Interface edits in a minibinder against a putative sterol carrier protein

The target is a putative sterol carrier protein from Pseudogracilibacillus, and the sequence used may be a single domain of it. The site lies in its C-terminal part, where helices, a strand and their connecting loops present nonpolar side chains alongside exposed backbone. The binder is a minibinder of 94 residues. All structures here are predicted, and every outcome is computed from them rather than measured.

Target sequence: MDIDRMPLNEIWQEIDRKANEQPILLKDMNATYSFTITGNDEGTYGLTFSDGIATVIDGGINDADCSLTMSVDNFRKLLQGNLNSATAFMTGRLKVKGNIGLALKLENLLKKYSL

Starting binder sequence: DPSGPYAEARLRFPSGRTIDLEGDGPYEILPEEREAELVIRQRMDGVEREYEQPVAVEELREVIEAFREAAEEFPEEMREPYRRFVDAVERALQ

The two are predicted to dock like this:
Amino acid sequence: MDIDRMPLNEIWQEIDRKANEQPILLKDMNATYSFTITGNDEGTYGLTFSDGIATVIDGGINDADCSLTMSVDNFRKLLQGNLNSATAFMTGRLKVKGNIGLALKLENLLKKYSL
Amino acid sequence: DPSGPYAEARLRFPSGRTIDLEGDGPYEILPEEREAELVIRQRMDGVEREYEQPVAVEELREVIEAFREAAEEFPEEMREPYRRFVDAVERALQ
């Protein structure tokens, strides 16, 4: 599957499908994330982790524990395990509102799914 | 060189108390101080940026180490300050 060519809405459908295929990977996740994705394909999405279950929420989550803003190109890199969140934050390519430790935790989780 | 790269960091607590992460210490985070704001000012490639990042004190070591690791991709003038920030955080957490 070529994530670099997928529309954003199809990427999120794939996240929703794949995230729960391996519930053991989610056992220590308990947080809410909101994503504001910008660029030539844009949107706002939420992702919650609770009780070993991941849930995608179209439109985002108000007052998420961690709110992330990035370009769609950087979002694809994040999902592929090719974006260092700390570097992106330090260079202004990633904006974080709330707990940046949760952004690091999400990055580590995504590397376990990495394609 | 006043136009060269630099990085400065401090912790700011809800009380208004601050800890400068560039000094030689000693440092002390008080028992009631469970949350902080990590404030970083830096200049890289002529661009100044300031970050004010909330952080739980229990996560502080992990967060500052992640920044130090990321800084290894930058010029030496940026790497050295972040190594000092890690050392300062370690002392503050003792």
């Amino acid at each position: 599957m070529d994530i670099d060519r997928m529309p954003l809405n199809e990427i999120w459908q794939e996240i929703d499908r794949k995230a729960n295929e391996q519930p053991i990977l989610l056992k220590d996740m308990n947080a809410t994330y909101s994503f504001t994705i910008t660029g030539n394909d844009e949107g706002t999405y939420g992702l919650t982790f609770s009780d070993g279950i991941a849930t995608v929420i179209d439109g985002g989550i108000n007052d998420a524990d961690c709110s992330l803003t990035m370009s769609v190109d950087n979002f694809r890199k994040l999902l592929q395990g090719n974006l260092n969140s700390a570097t992106a934050f330090m260079t202004g390519r990633l904006k974080v509102k709330g707990n940046i430790g949760l952004a690091l935790k999400l990055e580590n989780l995504l590397k376990k799914y990495s394609l | 060189d006043p136009s060269g790269p630099y990085a400065e960091a401090r912790l700011r607590f809800p009380s208004g108390r601050t800890i400068d992460l560039e000094g030689d210490g000693p440092y002390e985070i008080l028992p009631e101080e469970r949350e902080a704001e990590l404030v970083i000012r830096q200049r890289m490639d002529g661009v100044e940026r300031e970050y004010e990042q909330p952080v739980a004190v229990e996560e502080l070591r992990e967060v500052i180490e992640a920044f130090r690791e990321a800084a290894e991709e930058f010029p030496e003038e940026m790497r050295e300050p972040y190594r000092r920030f890690v050392d300062a955080v370690e002392r503050a957490l003792q």

At the start, binder residues Q42 (strand 3), R49, Y51 and Q53 (strand 4) hydrogen-bond to target backbone. Binder helix 1 covers nonpolar surface, with F67 against target A86, F89, M90 and I100, while binder F74 (a loop) and Y82 (helix 2) also meet target M90. Each design is made from, and compared with, the best one so far, called the template. All edits are to the binder.

1. Q53S+A66R is computed to be unfavorable. In the template, Q53 on strand 4 lies against target F89 and I100 and hydrogen-bonds to the backbone of target G98, while A66 on helix 1 touches target L104. Serine has less reach than glutamine, and arginine needs far more room than alanine. The variant cannot be placed reliably on the target, so neither its contacts nor the responsible edit can be identified. The starting design remains the template.

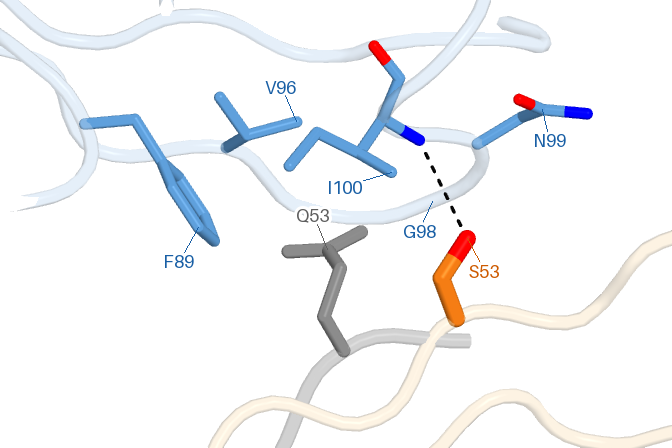
Binder edit Q53S near target F89, V96, G98 and I100, with the old side chain gray, the new one orange and target residues blue. The close-ups each come from a single predicted structure, whose polar contacts are dashed; the text follows the consensus of the predictions, so the two can differ.

2. With P54L+F67L, predicted affinity falls. P54 on strand 4 rests against target G98, and F67 spans the nonpolar patch of target A86, F89, M90 and I100. Leucine is also nonpolar, but may cover this broad patch less fully than an aromatic ring. That is an inference, since the binding mode becomes uncertain and the edits come together. Neither is retained.

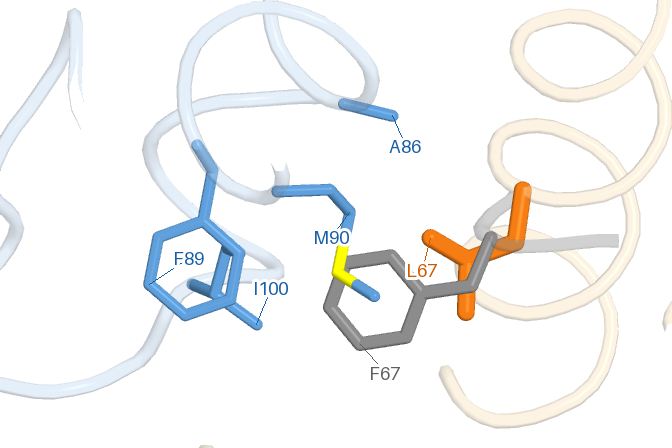
Binder edit F67L with target A86, F89, M90 and I100.

3. P54L+A66R is predicted to be beneficial and becomes the template. The backbone of L54 hydrogen-bonds to that of target I100, plausibly because replacing proline frees an amide NH and relaxes the strand. R66 keeps the contact with target L104 and adds a salt bridge to target E107, a good use of a long nonpolar stem with a charged tip. Binder R49 and Q53 gain contact with target G92 and V96, respectively, while binder E59 loses its bond to target N99 and binder V63 leaves target I100. Both edits appeared in lower-ranked pairs above, so an edit cannot be judged apart from its partner.

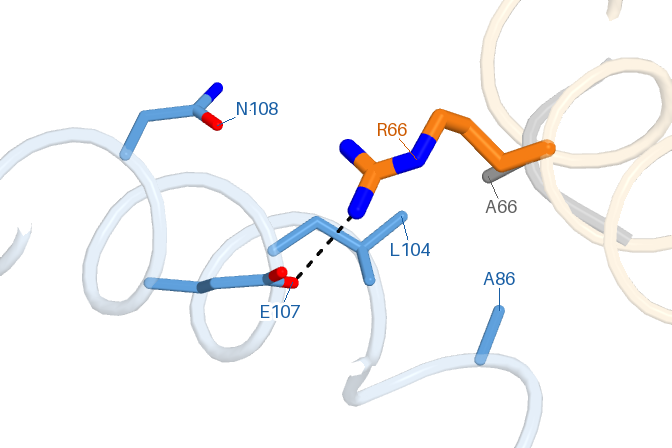
Binder edit A66R with target A86, L104, E107 and N108.

4. L54A+A70L ranks far lower, and the template stands. A70 on helix 1 sits against target A86 and T87, where leucine may be too bulky to let the helix approach. Alanine at 54 could in principle still make the backbone bond to target I100, but no dependable complex is predicted in which to check this.

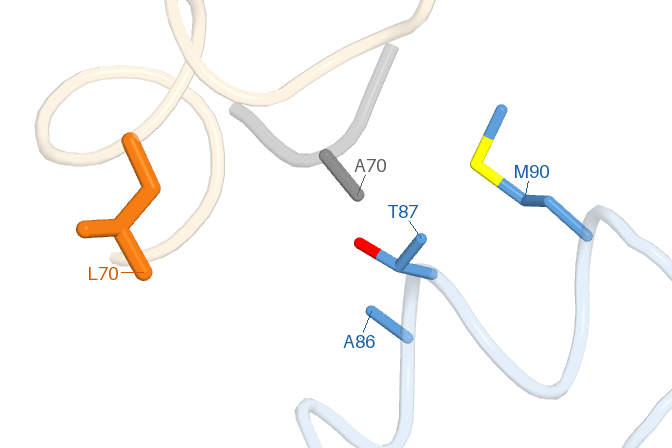
Binder edit A70L, overlaid on the template's pose, with target A86, T87 and M90.

5. R49H+F74Y is computed to be strongly unfavorable and is dropped. R49 on strand 4 hydrogen-bonds to the backbone of target T91 and lies along target T91 and G92, while loop residue F74 covers target T87, M90 and T91. Histidine lacks arginine's reach, and tyrosine adds a hydroxyl that may find no partner. Either could matter, and the variant's position on the target is too uncertain to decide.

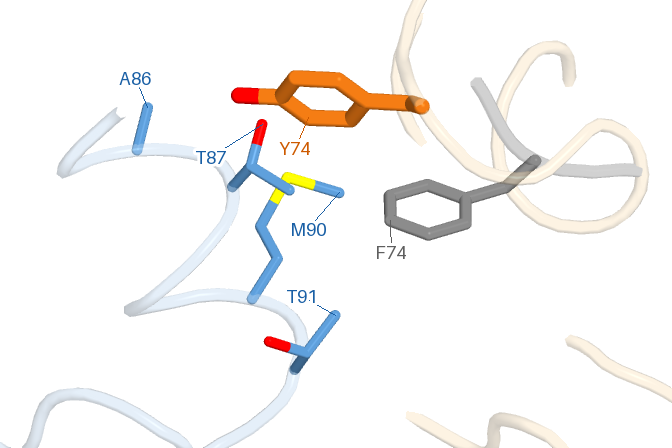
Binder edit F74Y, superposed on the template's pose, beside target A86, T87, M90 and T91.

6. Predicted affinity falls sharply with Y51M+A70Y. Y51 on strand 4 both touches target F89 and hydrogen-bonds to its backbone, and methionine has no hydroxyl to offer. Tyrosine at 70 brings a large ring to the spot where a methyl group meets target A86 and T87. Crowding is a plausible cause, although the model settles on no clear arrangement. The template is unchanged.

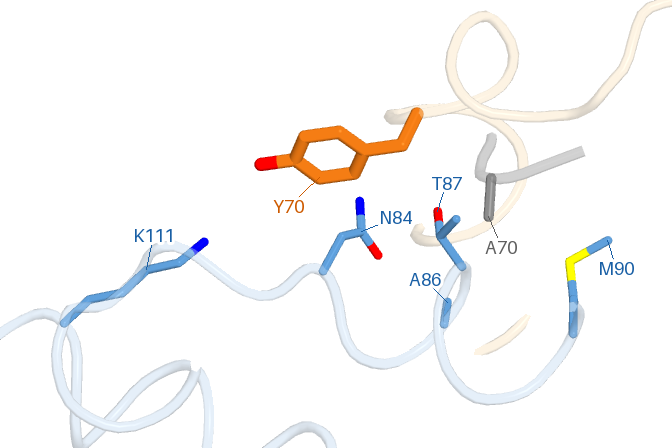
Binder edit A70Y, placed in the template's pose, among target N84, A86, T87, M90 and K111.

7. R49Q+E73A is predicted to be strongly deleterious and is not kept. Glutamine is shorter than arginine and uncharged, so it may not reproduce the contacts with target T91 and G92. Alanine cannot make the side-chain hydrogen bond that E73, on helix 1, forms with target T87. Weakening both neighboring contacts may explain why the complex is no longer predicted with confidence.

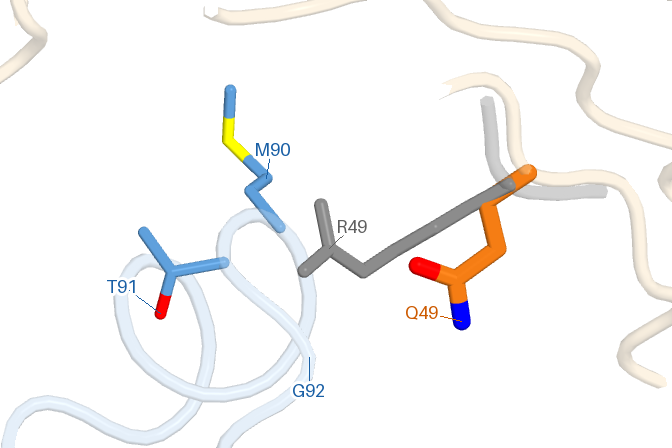
Binder edit R49Q, overlaid on the template's pose, with target M90, T91 and G92.

8. R66Y+E73D ranks lower. Y66 spreads over target N84, S85, A86, L104 and E107, hydrogen-bonding to the S85 backbone and to E107, but it cannot form a salt bridge. The shorter D73 no longer holds target T87, and binder L54 loses its backbone bond to target I100. The wider footprint apparently does not repay these losses, so R66 and E73 stay.

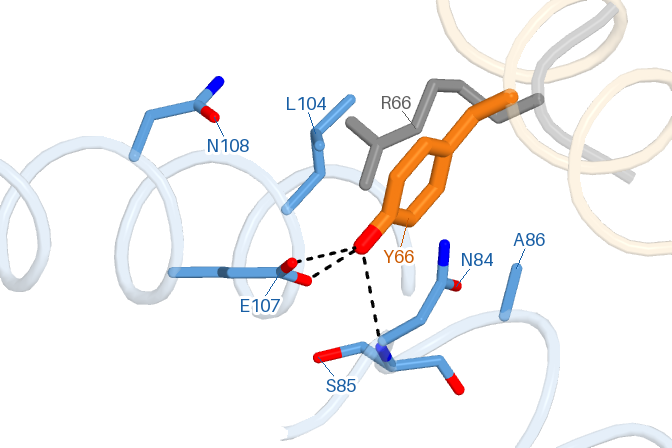
Binder edit R66Y with target N84, S85, A86, L104, E107 and N108.

9. For R49V+L54Q, predicted affinity falls steeply. The valine side chain can neither reach far nor hydrogen-bond to the backbone of target T91. Glutamine makes position 54 polar, though its backbone could still pair with target I100. No reliable placement emerges, as with the earlier pairs that replaced R49, but none of these tests that position alone. The template is retained.

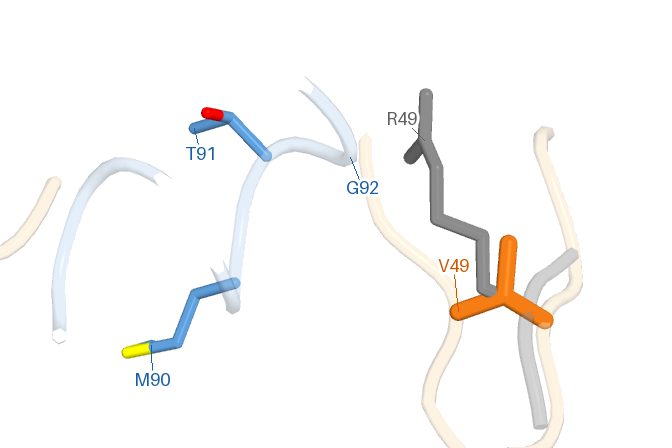
Binder edit R49V, set in the template's pose, near target M90, T91 and G92.

10. Q42R+A70E is computed to be highly unfavorable and is discarded. Q42 on strand 3 hydrogen-bonds to the backbone of target M90, a geometry that the longer arginine may not match. Glutamate adds both size and charge against target A86 and T87, which offer no countercharge. The binding mode is unresolved, so both explanations are tentative.

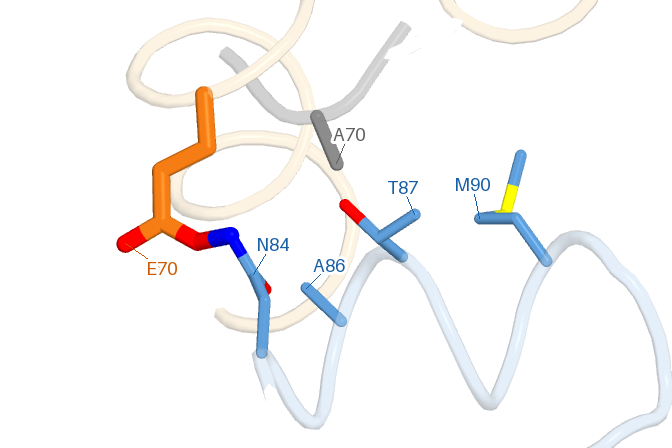
Binder edit A70E with target N84, A86, T87 and M90.

11. V55D+F67L ranks much lower, leaving the template as it is. V55 on strand 4 only grazes target I100, but aspartate would put a charge beside that nonpolar residue and is poorly suited to strands. Leucine again removes the ring that covers target A86, F89, M90 and I100. Both designs containing F67L lack a trustworthy pose, which suggests, without proving, that the ring matters.

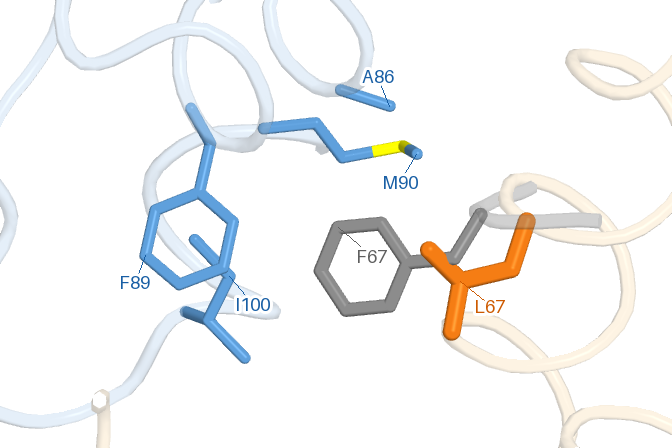
Binder edit F67L, superposed on the template's pose, with target A86, F89, M90 and I100.

12. Predicted affinity rises with Y51T+Q53S, and both edits enter the template. T51 still touches target F89 but lacks tyrosine's bond to its backbone. S53 keeps contact with target I100, giving up glutamine's contacts with target F89 and V96, including a backbone bond to V96. These losses do not explain the gain. Smaller side chains may let strand 4 settle closer, since the backbone of binder L54 now pairs with target G98 as well as I100. Q53S was also part of design 1, on a different template and with a different partner.

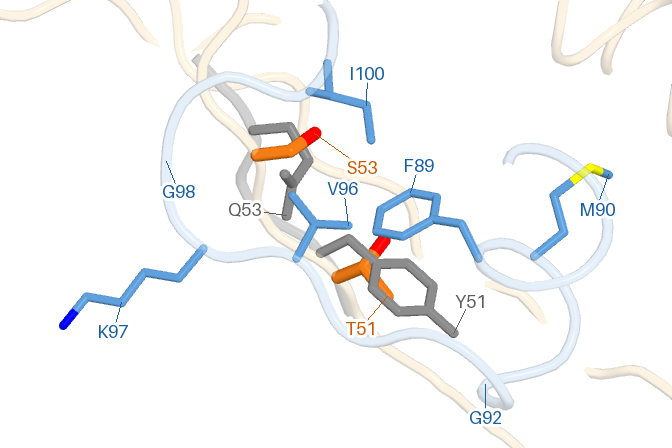
Binder edits Y51T and Q53S with target F89, M90, V96, G98 and I100.

13. R49H+A70V is predicted to be highly deleterious and is not carried forward. Histidine again shortens the side chain that reaches target T91 and G92, and valine adds branched bulk against target A86 and T87. The binder has no well-defined position on the target. Every replacement of A70 so far is larger and ranks far lower, consistent with a tight fit, though each comes with a second edit.

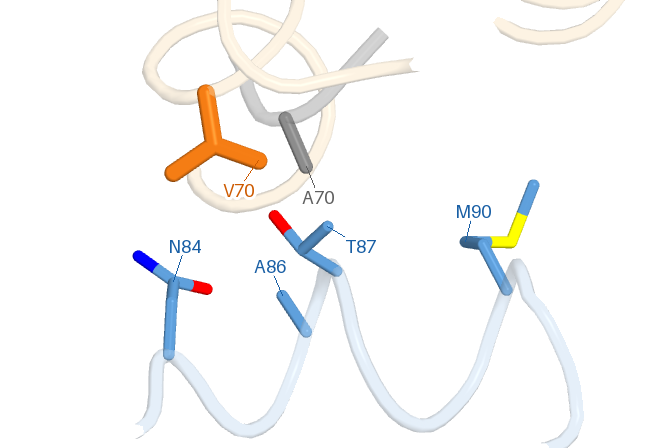
Binder edit A70V beside target N84, A86, T87 and M90.

14. Q42H+L54A is computed to be very unfavorable. H42 preserves the hydrogen bond to the backbone of target M90 and also rests against that residue. A54 keeps the backbone bonds to target G98 and I100 but loses leucine's packing against G98. Binder F74 gains contact with target T87, and binder R49 loses target G92. These modest shifts do not readily account for so large a drop. The template stays.

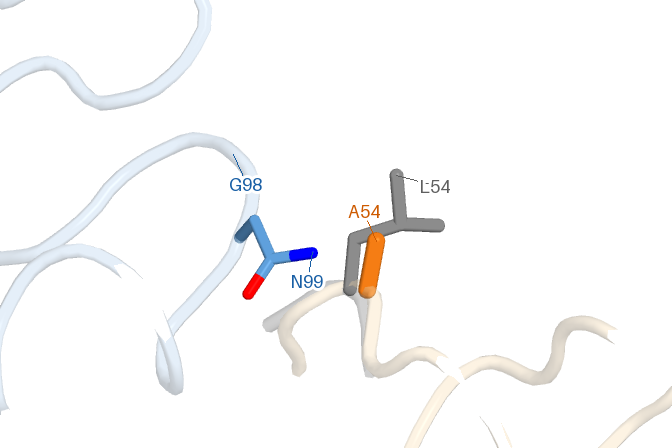
Binder edit L54A with target G98 and N99.

15. E52P+L54Y ranks far lower and is set aside. Position 52 on strand 4 only brushes target V96, before and after, and Y54 retains both the backbone bonds to target G98 and I100 and the packing against G98. Binder I40 gains contact with target F89, while binder R49 moves its bond from the backbone of target T91 to that of M90 and leaves target G92. The contacts give no clear cause, but proline within a strand may disturb the binder's own sheet.

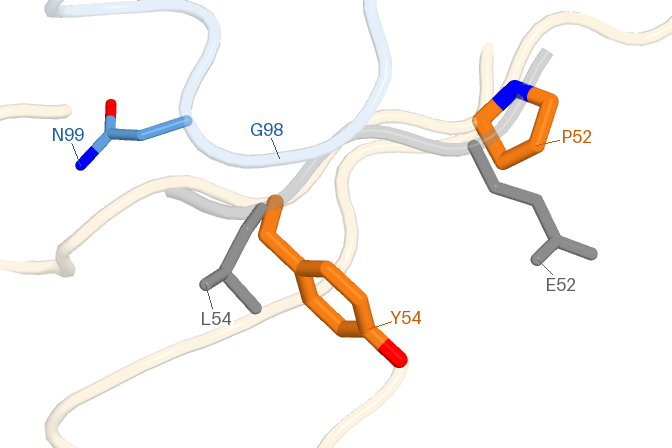
Binder edits E52P and L54Y with target G98 and N99.

16. L21H+E59D is computed to be favorable and becomes the template. Loop position 21 makes no lasting contact with the target as either residue. On helix 1, E59 only skims target N99 and G101, whereas the shorter D59 sits against G101, where the absence of a side chain allows close approach. Binder L38 and S53 gain contact with target F89, and binder T51 now bonds to its backbone. Binder Q42 loses its bond to target M90, and binder R49 lets go of target T91, so those contacts are dispensable here. The binder seems to reseat around target F89, though neither edit can be credited alone.

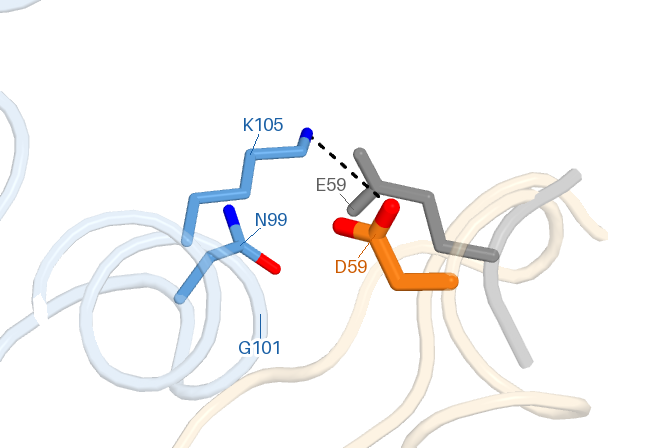
Binder edit E59D with target N99, G101 and K105.

17. With S53L+L54Y, predicted affinity falls. L53 adds target K97 and I100 to serine's contacts with target F89 and V96. Y54 keeps the backbone bonds but rests against target G98 instead of N99. Binder Q42 and R49 gain bonds to target backbone around M90, yet binder L38 loses target F89, binder T51 its bond to target F89, and binder V55 its backbone bond to target N99. The added bulk may push strand 4 out of its close fit. Neither edit is kept.

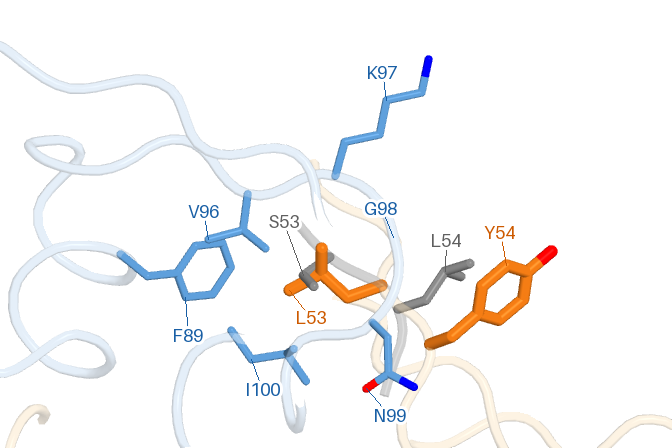
Binder edits S53L and L54Y with target F89, V96, K97, G98, N99 and I100.

18. L54V+V55L is predicted to be strongly deleterious, and the template holds. V54 loses the backbone bonds to target G98 and I100 and makes only glancing contact there. L55 still touches target I100, but its backbone no longer bonds to target N99, and neither does that of binder A56. Binder S53 and V63 also lose target V96 and I100, respectively. New contacts from binder R49 to target T91 and binder A70 to target A86 do not compensate. Although both edits are conservative, moving the side-chain branch points appears to upset the backbone pairing.

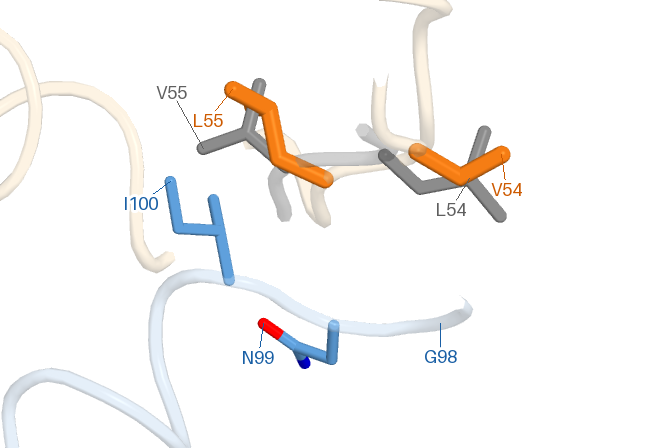
Binder edits L54V and V55L with target G98, N99 and I100.

The best design overall is design 16, which carries L21H+Y51T+Q53S+P54L+E59D+A66R. It ranks far higher than the starting design, and its interface is predicted with confidence.

Final binder sequence: DPSGPYAEARLRFPSGRTIDHEGDGPYEILPEEREAELVIRQRMDGVERETESLVAVEDLREVIERFREAAEEFPEEMREPYRRFVDAVERALQ

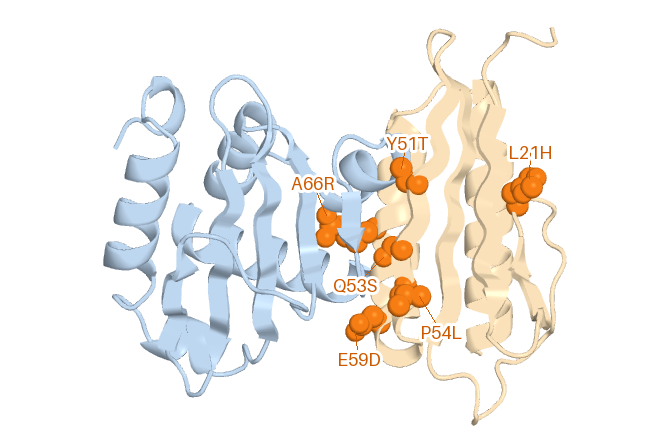
The whole final complex, with the target pale blue, the binder pale orange and the side chains that differ from the start shown as orange spheres.

Against this target, the predictions favor a binder strand whose backbone, at positions 54 to 56, hydrogen-bonds to the target's G98 to I100 loop segment. Leucine at binder 54 and valine at 55 suit this pairing, as do small hydroxyl-bearing side chains at 51 and 53, which join binder L38 around target F89. Nonpolar cover comes from binder F67 over target A86, F89 and M90, binder F74 and Y82 at target M90, and binder V63 at target I100 and L104. Along helix 1, the favored set is a short aspartate at 59 against target G101, glutamate at 62 bonded to target N108, alanine at 70 beside target T87, and arginine at 66, which crosses target L104 to pair with E107 despite the nearby positive charge of target K111.

The predictions disfavor designs that enlarge binder position 70, trade the ring at 67 for leucine, put proline at 52 or a charge at 55, or replace L54 or R49, although R49 is not a main contact in the final complex. Because all edits come in pairs, these preferences are inferences. Extra side-chain contacts do not ensure higher predicted affinity, and the designs that gain them while losing backbone pairing rank lower.